# Side-chain changes in a minibinder against a CheW-like protein

The site on this CheW-like domain-containing protein from Dactylosporangium poses a mixed chemical problem. Nonpolar side chains on its strands lie beside loops rich in polar groups, and a binder that covers both must compensate for the water those groups lose.

Target sequence: MAITAVTEAPPGLSLVFGVGDLLCALALRDVVETIRPLPVQPLAGTSDFLLGVSVIRGVAVPVIDTARLLGARVERPCRFVTTRTEAYATGPVIGVLPVEPDPTRPPPPALAAAANRLVVAVGVLDSRPLLFLKTGQVRDGA

Starting 66-residue minibinder: MSREEEERLYREALREFRKRPNVTYDEAIRMIEDYIRRHKVKGGDELIVVAIFFRALRRARREARQ

Computed backbone of the complex, before any changes:
Amino acid sequence: MAITAVTEAPPGLSLVFGVGDLLCALALRDVVETIRPLPVQPLAGTSDFLLGVSVIRGVAVPVIDTARLLGARVERPCRFVTTRTEAYATGPVIGVLPVEPDPTRPPPPALAAAANRLVVAVGVLDSRPLLFLKTGQVRDGA
Amino acid sequence: MSREEEERLYREALREFRKRPNVTYDEAIRMIEDYIRRHKVKGGDELIVVAIFFRALRRARREARQ
């Protein structure tokens, strides 16, 4: 199932998806779509969480191996969850849920360092930790 | 990377792509690999570099079509 909800997403909603044993989320307003994995052109000599580059809707973007980024169990990705500037290779999409990052609960410093500032908050969903990812490390051109 | 460094890289990449706006994605990838190696770019900054190069290439290609 593909989800496209960029410009009209209500506030307070997040796309929740699995990454190995972890649950992750992106603010729905930052999600362009969820798609089946596409071919990735690898980059030599880069960090292992950077799978490479895919062309998505005519735009070349970096593809992030979210499991490697977070130190989770690495499995064959089920989906690419895309933003305007990057794609996350992920496990199954759970759904759109009314959960938000809590800026007063930053991630532990070790996780923040390991995730290269891509994790912005920690929450809980059904007694499981929920990791909120940050989008837009790179500015879209004017 | 700082905001200023990102802007500088974008301008530099754009200048190079303006000279050859028909650079292929494979060629752009090799340029990115060289940049990352030469400047010892690590971690999340690698994502930023990739995105900047392709943003610059997209802009140069648009300009060349005018």

Initially, the binder's second helix lays Ile29, Ile32 and Glu33 against target Leu43, while its third runs from target Ser47 across Pro62 to Ala60. All structures and binding outcomes here are computed rather than measured. Each step modifies the template, meaning the best design so far.

## Step 1: R3W+E46Y

The R3W+E46Y variant is predicted to bind far less tightly than the template. The binder sheds a like-charge encounter with target Arg139, but also Glu46, which hydrogen-bonds to the backbone and side chain of target Ser47. No reliable pose emerges to distinguish their effects.

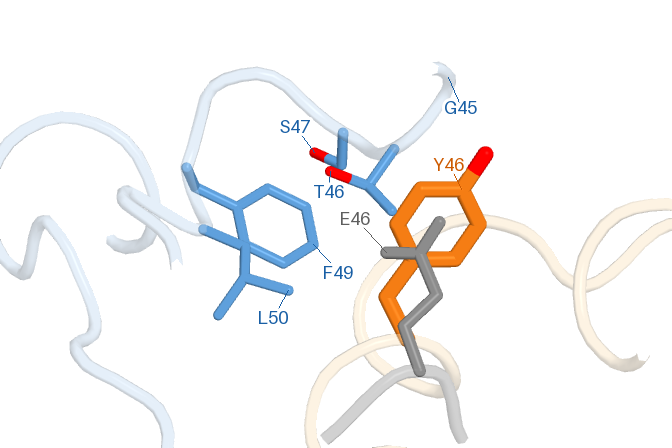
E46Y near target Thr46 and Ser47, with the old side chain gray, the new one orange and target residues blue. Throughout, dashed lines are the polar contacts of just the one model drawn; the text counts only contacts that most of the models share.

## Step 2: G43T+E46Y

When G43T+E46Y is applied, contact with the target should weaken sharply. Binder Gly43, in a loop, only grazes the target, and the variant cannot be placed with confidence. The recurrence of Tyr46 suggests that an aromatic ring fits poorly beside target Ser47.

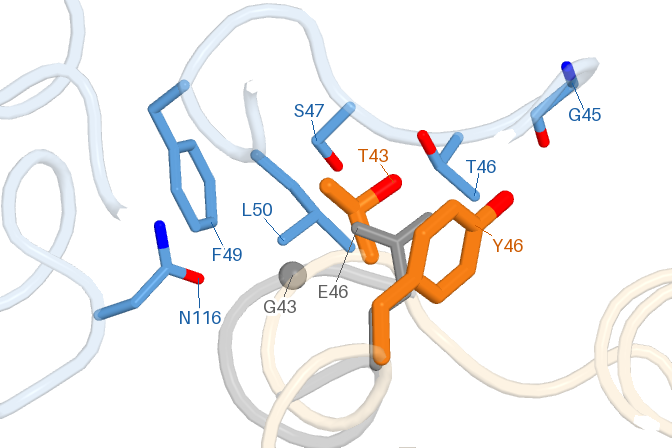
G43T+E46Y laid onto the template's pose, near target Ser47, Phe49 and Asn116.

## Step 3: Y25L+E46S

When Y25L+E46S is introduced, predicted binding is weakened. Binder Ser46 keeps the hydrogen bonds to target Ser47, but Leu25 scarcely reaches target Val55 and Ala60, where tyrosine rests. Binder Ile36 and Leu47 also lose packing, and either change could be responsible.

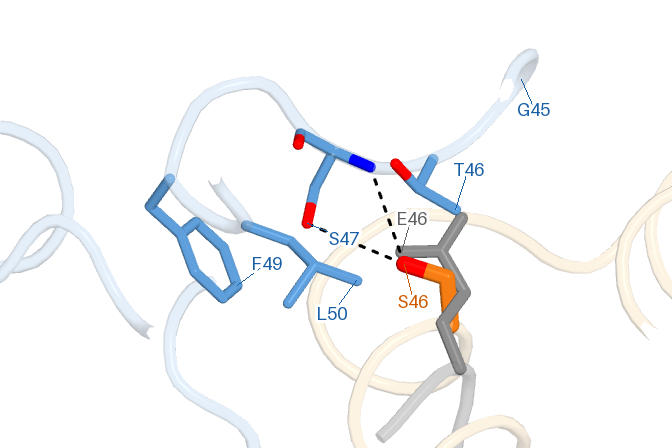
E46S beside target Thr46 and Ser47.

## Step 4: I36M+E46Q

The I36M+E46Q variant is expected to be a worse binder than the template. Both new residues still lie against target Thr46, and Gln46 preserves the bonds to target Ser47. Binder Ile48 leaves target Val138 while packing grows elsewhere, so the contacts offer no clear explanation.

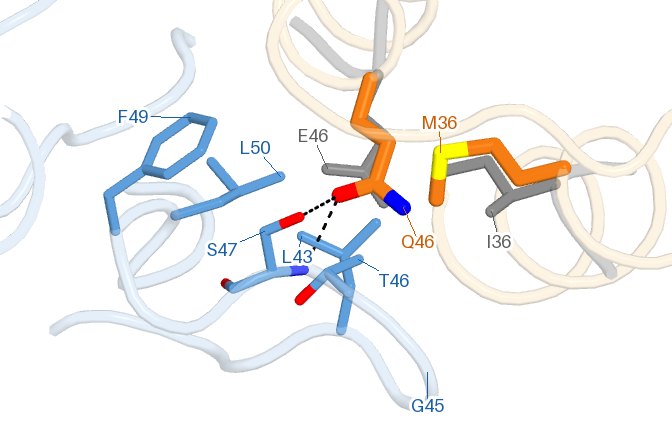
I36M+E46Q near target Leu43, Thr46 and Ser47.

## Step 5: R3N+I48R

R3N+I48R probably gives a looser complex, according to the prediction. Binder Asn3 removes a positive charge near target Arg139, while Arg48 trades isoleucine's packing on target Val138 for a backbone hydrogen bond to Gly136. The lost nonpolar contact may outweigh both apparent benefits.

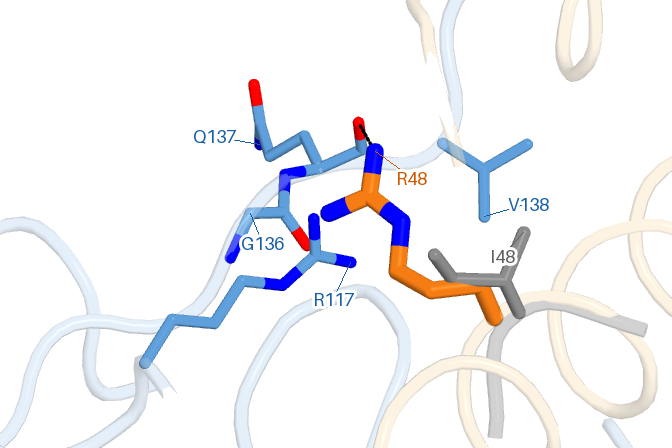
I48R near target Gly136, Gln137 and Val138.

## Step 6: D26F+E46I

The D26F+E46I variant is predicted to bind much worse, and its placement is uncertain. Binder Asp26 only brushes target Gln41, so the likelier cause is Ile46, whose hydrocarbon side chain cannot hydrogen-bond to target Ser47.

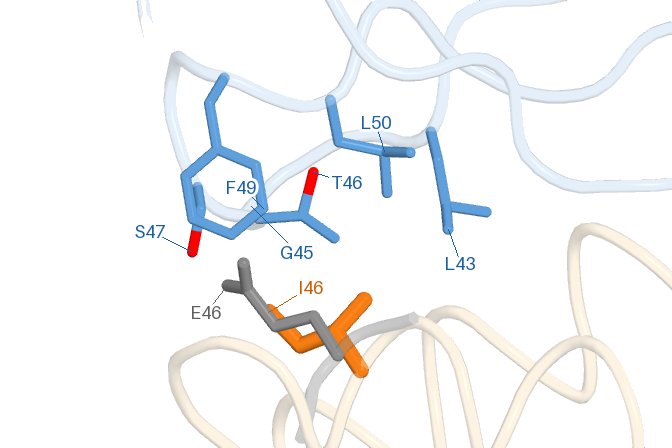
E46I beside target Thr46 and Ser47.

## Step 7: E33K+G44N

The modelled E33K+G44N complex is far less tight than the template's and has no dependable geometry. Binder Glu33 ordinarily bonds to the backbone of target Ala44, and lysine cannot replace it as an acceptor. Asn44 might also disturb the start of the binder's third helix.

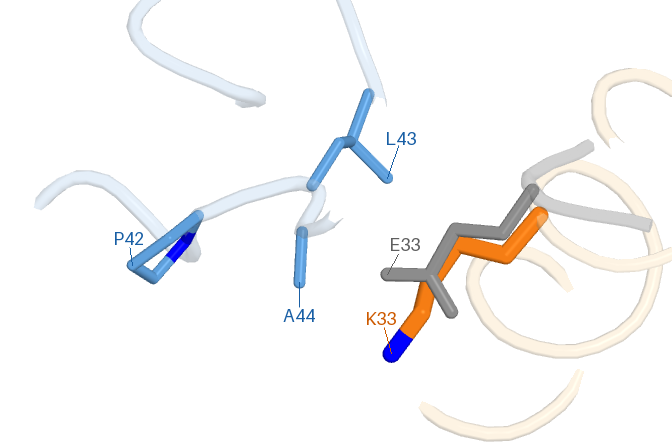
E33K beside target Pro42, Leu43 and Ala44.

## Step 8: G44L+L47T

With G44L+L47T, contact with the target is expected to strengthen. Where glycine offers almost nothing, binder Leu44 settles against target Phe49, Leu69 and Asn116. The smaller Thr47 gives up target Phe49 but retains Leu50, Pro62 and Ile64. Covering more nonpolar surface plausibly drives the gain, although neither change is tested alone. Both enter the template.

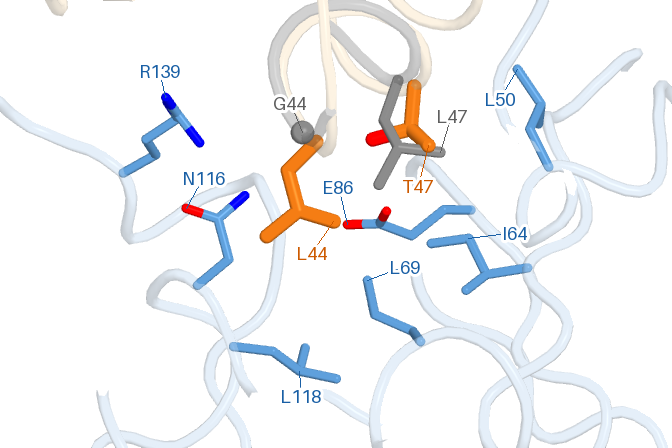
G44L+L47T among target Leu50, Ile64, Leu69 and Asn116.

## Step 9: E6Q

When E6Q is introduced, computed binding is improved. Glu6, on the binder's first helix, hardly meets target Arg139, whereas Gln6 hydrogen-bonds to the backbone of target Gln137 and Arg139. An amide can donate to backbone carbonyls, as a carboxylate cannot, which probably explains the preference. Binder Arg55 also regains its starting bond to the Arg139 backbone, and the change is kept.

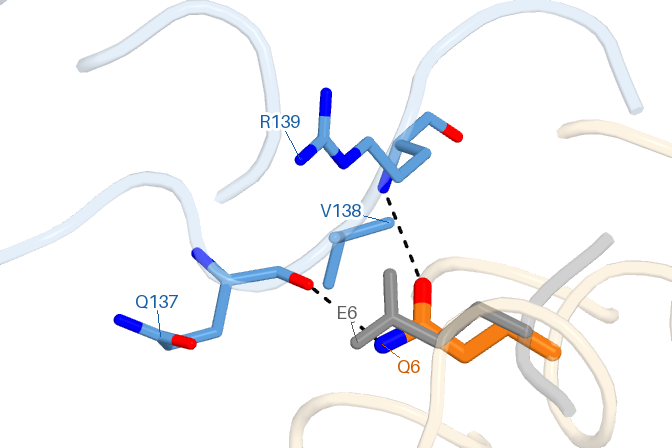
E6Q beside target Gln137, Val138 and Arg139.

## Step 10: Y10L

The Y10L variant is predicted to be about as good a binder as the template. Binder Tyr10 rests on target Ala142, while leucine finds no lasting partner, suggesting that this contact contributes little. Tyrosine stays.

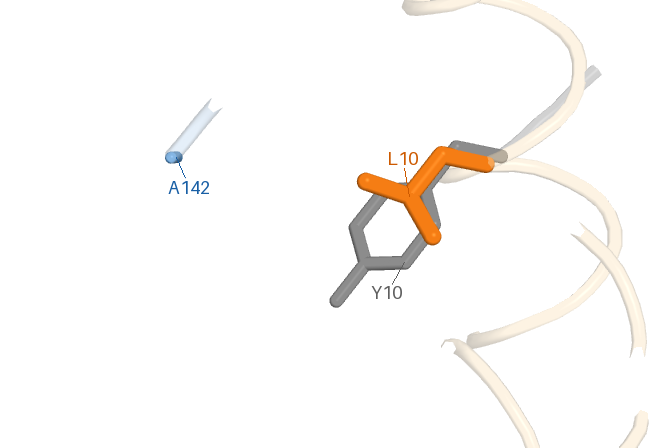
Y10L near target Ala142.

## Step 11: Q6I+E33H

Q6I+E33H is computed to give a much looser complex, with no trustworthy pose. Isoleucine cannot reproduce the backbone bonds of binder Gln6, and histidine may not match Glu33 at target Ala44. Separate polar anchors may therefore fail together.

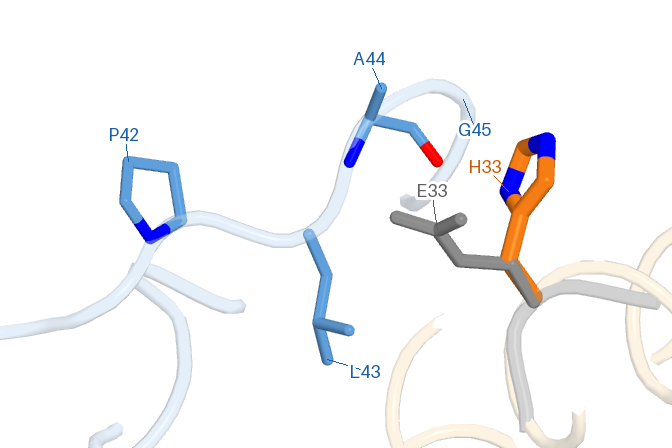
E33H beside target Leu43 and Ala44.

## Step 12: Y25Q+D26A

The Y25Q+D26A variant probably binds better, as modelled, and becomes the template. Binder Gln25 only skims target Val55 and Ala60, against which tyrosine packs, and Ala26 loses aspartate's faint contact with target Gln41. These contacts do not account for the improvement.

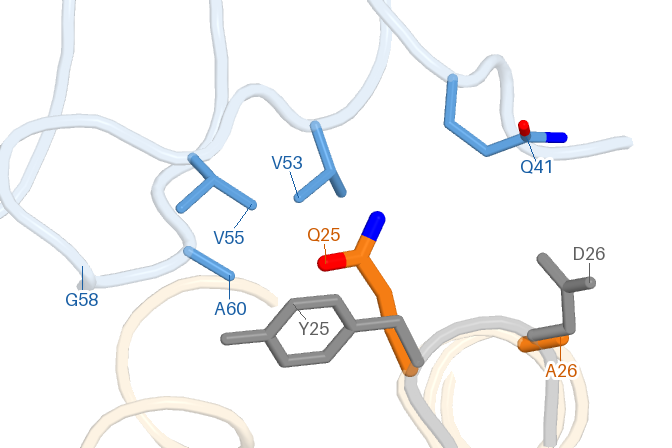
Y25Q+D26A near target Gln41, Val55 and Ala60.

## Step 13: V23A

The V23A variant is predicted to bind about as tightly as the template. Neither side chain at this binder loop position engages the target steadily. Binder Leu44 loses contact with target Asn116 at no evident cost, and the change is not retained.

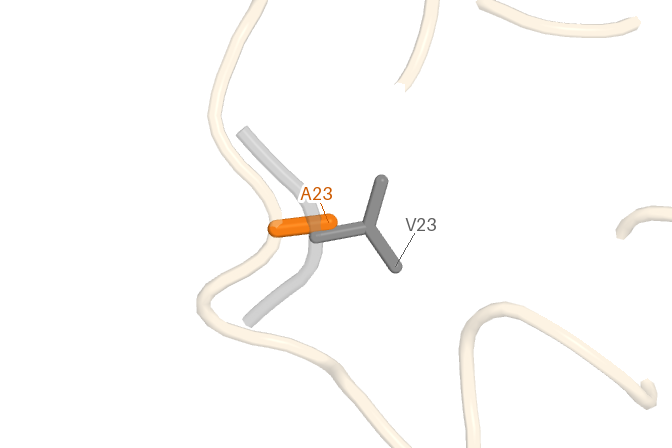
V23A, with no target residue close enough to be drawn.

## Step 14: R30K+A51I

When R30K+A51I is applied, modelled binding should persist essentially unchanged. Binder position 30 has no stable target contact either way. Ile51 extends alanine's packing on target Pro62 to Thr85 and Val138, yet the broader contact brings the pair no net advantage. The template stands.

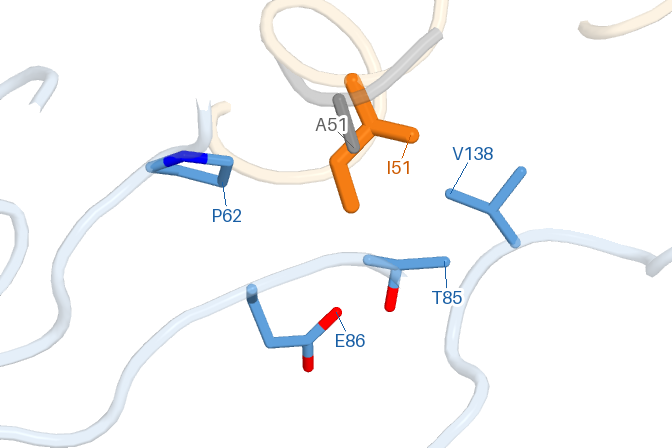
A51I among target Pro62, Thr85 and Val138.

## Step 15: L9A+A51T

When L9A+A51T is introduced, predicted binding is improved. Binder Thr51 leaves target Pro62, packs against Thr85 and Val138, and hydrogen-bonds to the Thr85 backbone. Comparison with isoleucine suggests that the hydroxyl matters, though Ala9, which has no lasting target contact, could act indirectly. Binder Gln25 also gains a bond to target Gln41. Both changes are carried forward.

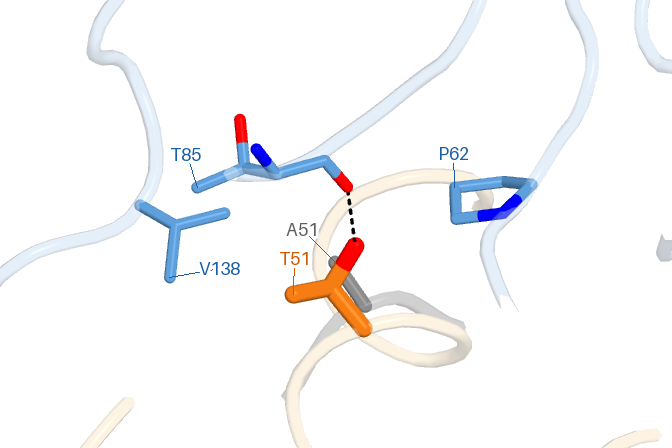
A51T among target Pro62, Thr85 and Val138.

## Step 16: R3M+A26E

The R3M+A26E variant is expected to be roughly as good a binder as the template. Glancing contacts become packing, with binder Met3 on target Arg139 and binder Glu26 on target Gln41. Leaning on these flexible polar side chains may be worth little, and neither change is adopted.

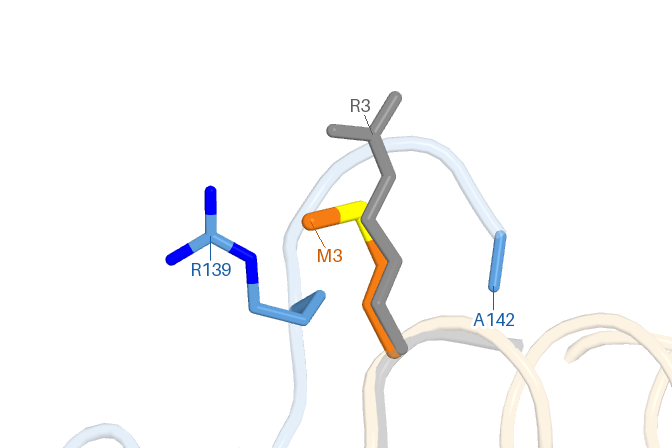
R3M near target Arg139 and Ala142.

## Step 17: E46T+T47W

E46T+T47W is predicted to make the complex far looser. Binder Thr46 still touches target Thr46 but loses the bonds to Ser47, while the binder's bulky Trp47 reaches additionally to target Phe49, Glu86 and Tyr88. Binder Gln6 loses its backbone bonds, and Asp45 its salt bridge with target Arg117, suggesting that the indole displaces the binder.

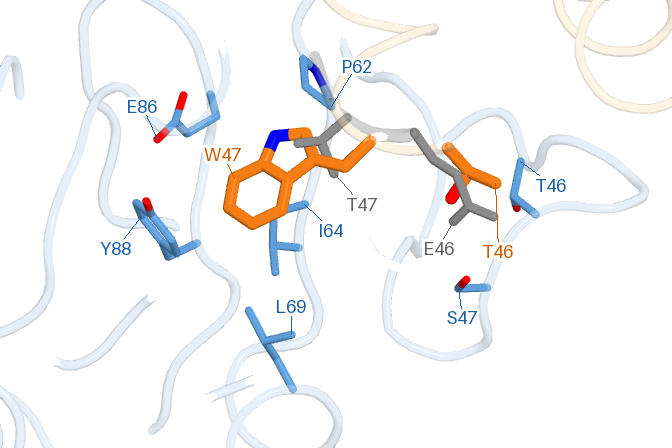
E46T+T47W among target Ser47, Pro62, Ile64 and Tyr88.

## Step 18: Q25L+E46Q

The Q25L+E46Q variant probably binds about equally in the model, leaving the template unchanged. Binder Leu25 forfeits the hydrogen bond to target Gln41, while Gln46 maintains those to target Ser47. A negative charge at binder position 46 thus appears dispensable in this background.

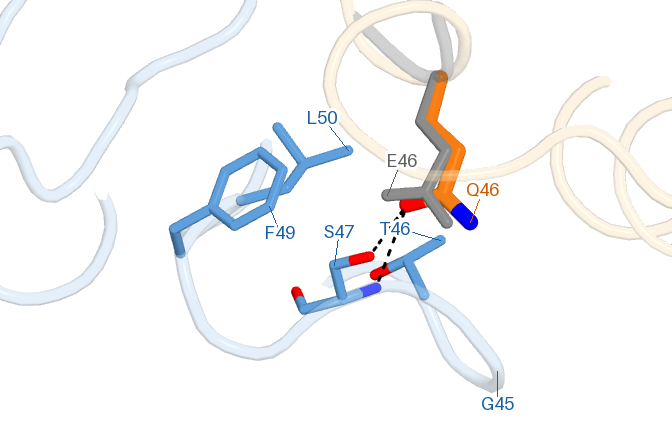
E46Q beside target Thr46 and Ser47.

## The resulting design and what the target favors

The best design comes from step 15, carries E6Q+L9A+Y25Q+D26A+G44L+L47T+A51T, and is predicted to bind far better than the start.

Final sequence: MSREEQERAYREALREFRKRPNVTQAEAIRMIEDYIRRHKVKGLDETIVVTIFFRALRRARREARQ

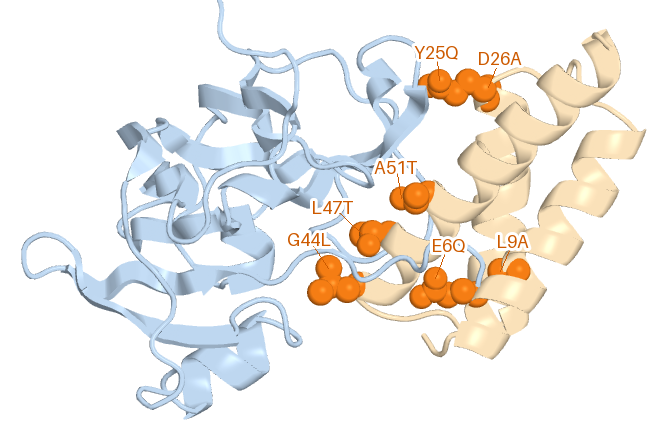
The final complex, with the target pale blue, the binder pale orange and side chains that differ from the start as orange spheres.

The predictions favor nonpolar packing from the binder's second and third helices. Binder Ile29, Ile32 and Val50 cover target Leu43, and binder Phe54 covers target Val53 and Ala60, although these positions are never varied. Leucine suits binder position 44, against target Phe49 and Leu69, as isoleucine suits position 48, against target Val138. A compact threonine suffices at position 47.

Around this packing, the predictions favor side chains that hydrogen-bond to the target's backbone: binder Gln6 to Gln137 and Arg139, binder Glu33 to Ala44, binder Glu46 to Ser47, binder Thr51 to Thr85, and binder Arg55 to Arg139. Only the benefit of Gln6 is isolated. Glutamine and serine also preserve the bonds at position 46, but no variant containing them there improves on its template.

The predictions disfavor variants with tyrosine or isoleucine at binder position 46, threonine there beside Trp47, lysine or histidine at 33, isoleucine at 6, or arginine at 48, though each judgment rests on paired changes. Extra contact appears to be a poor exchange for an established polar anchor.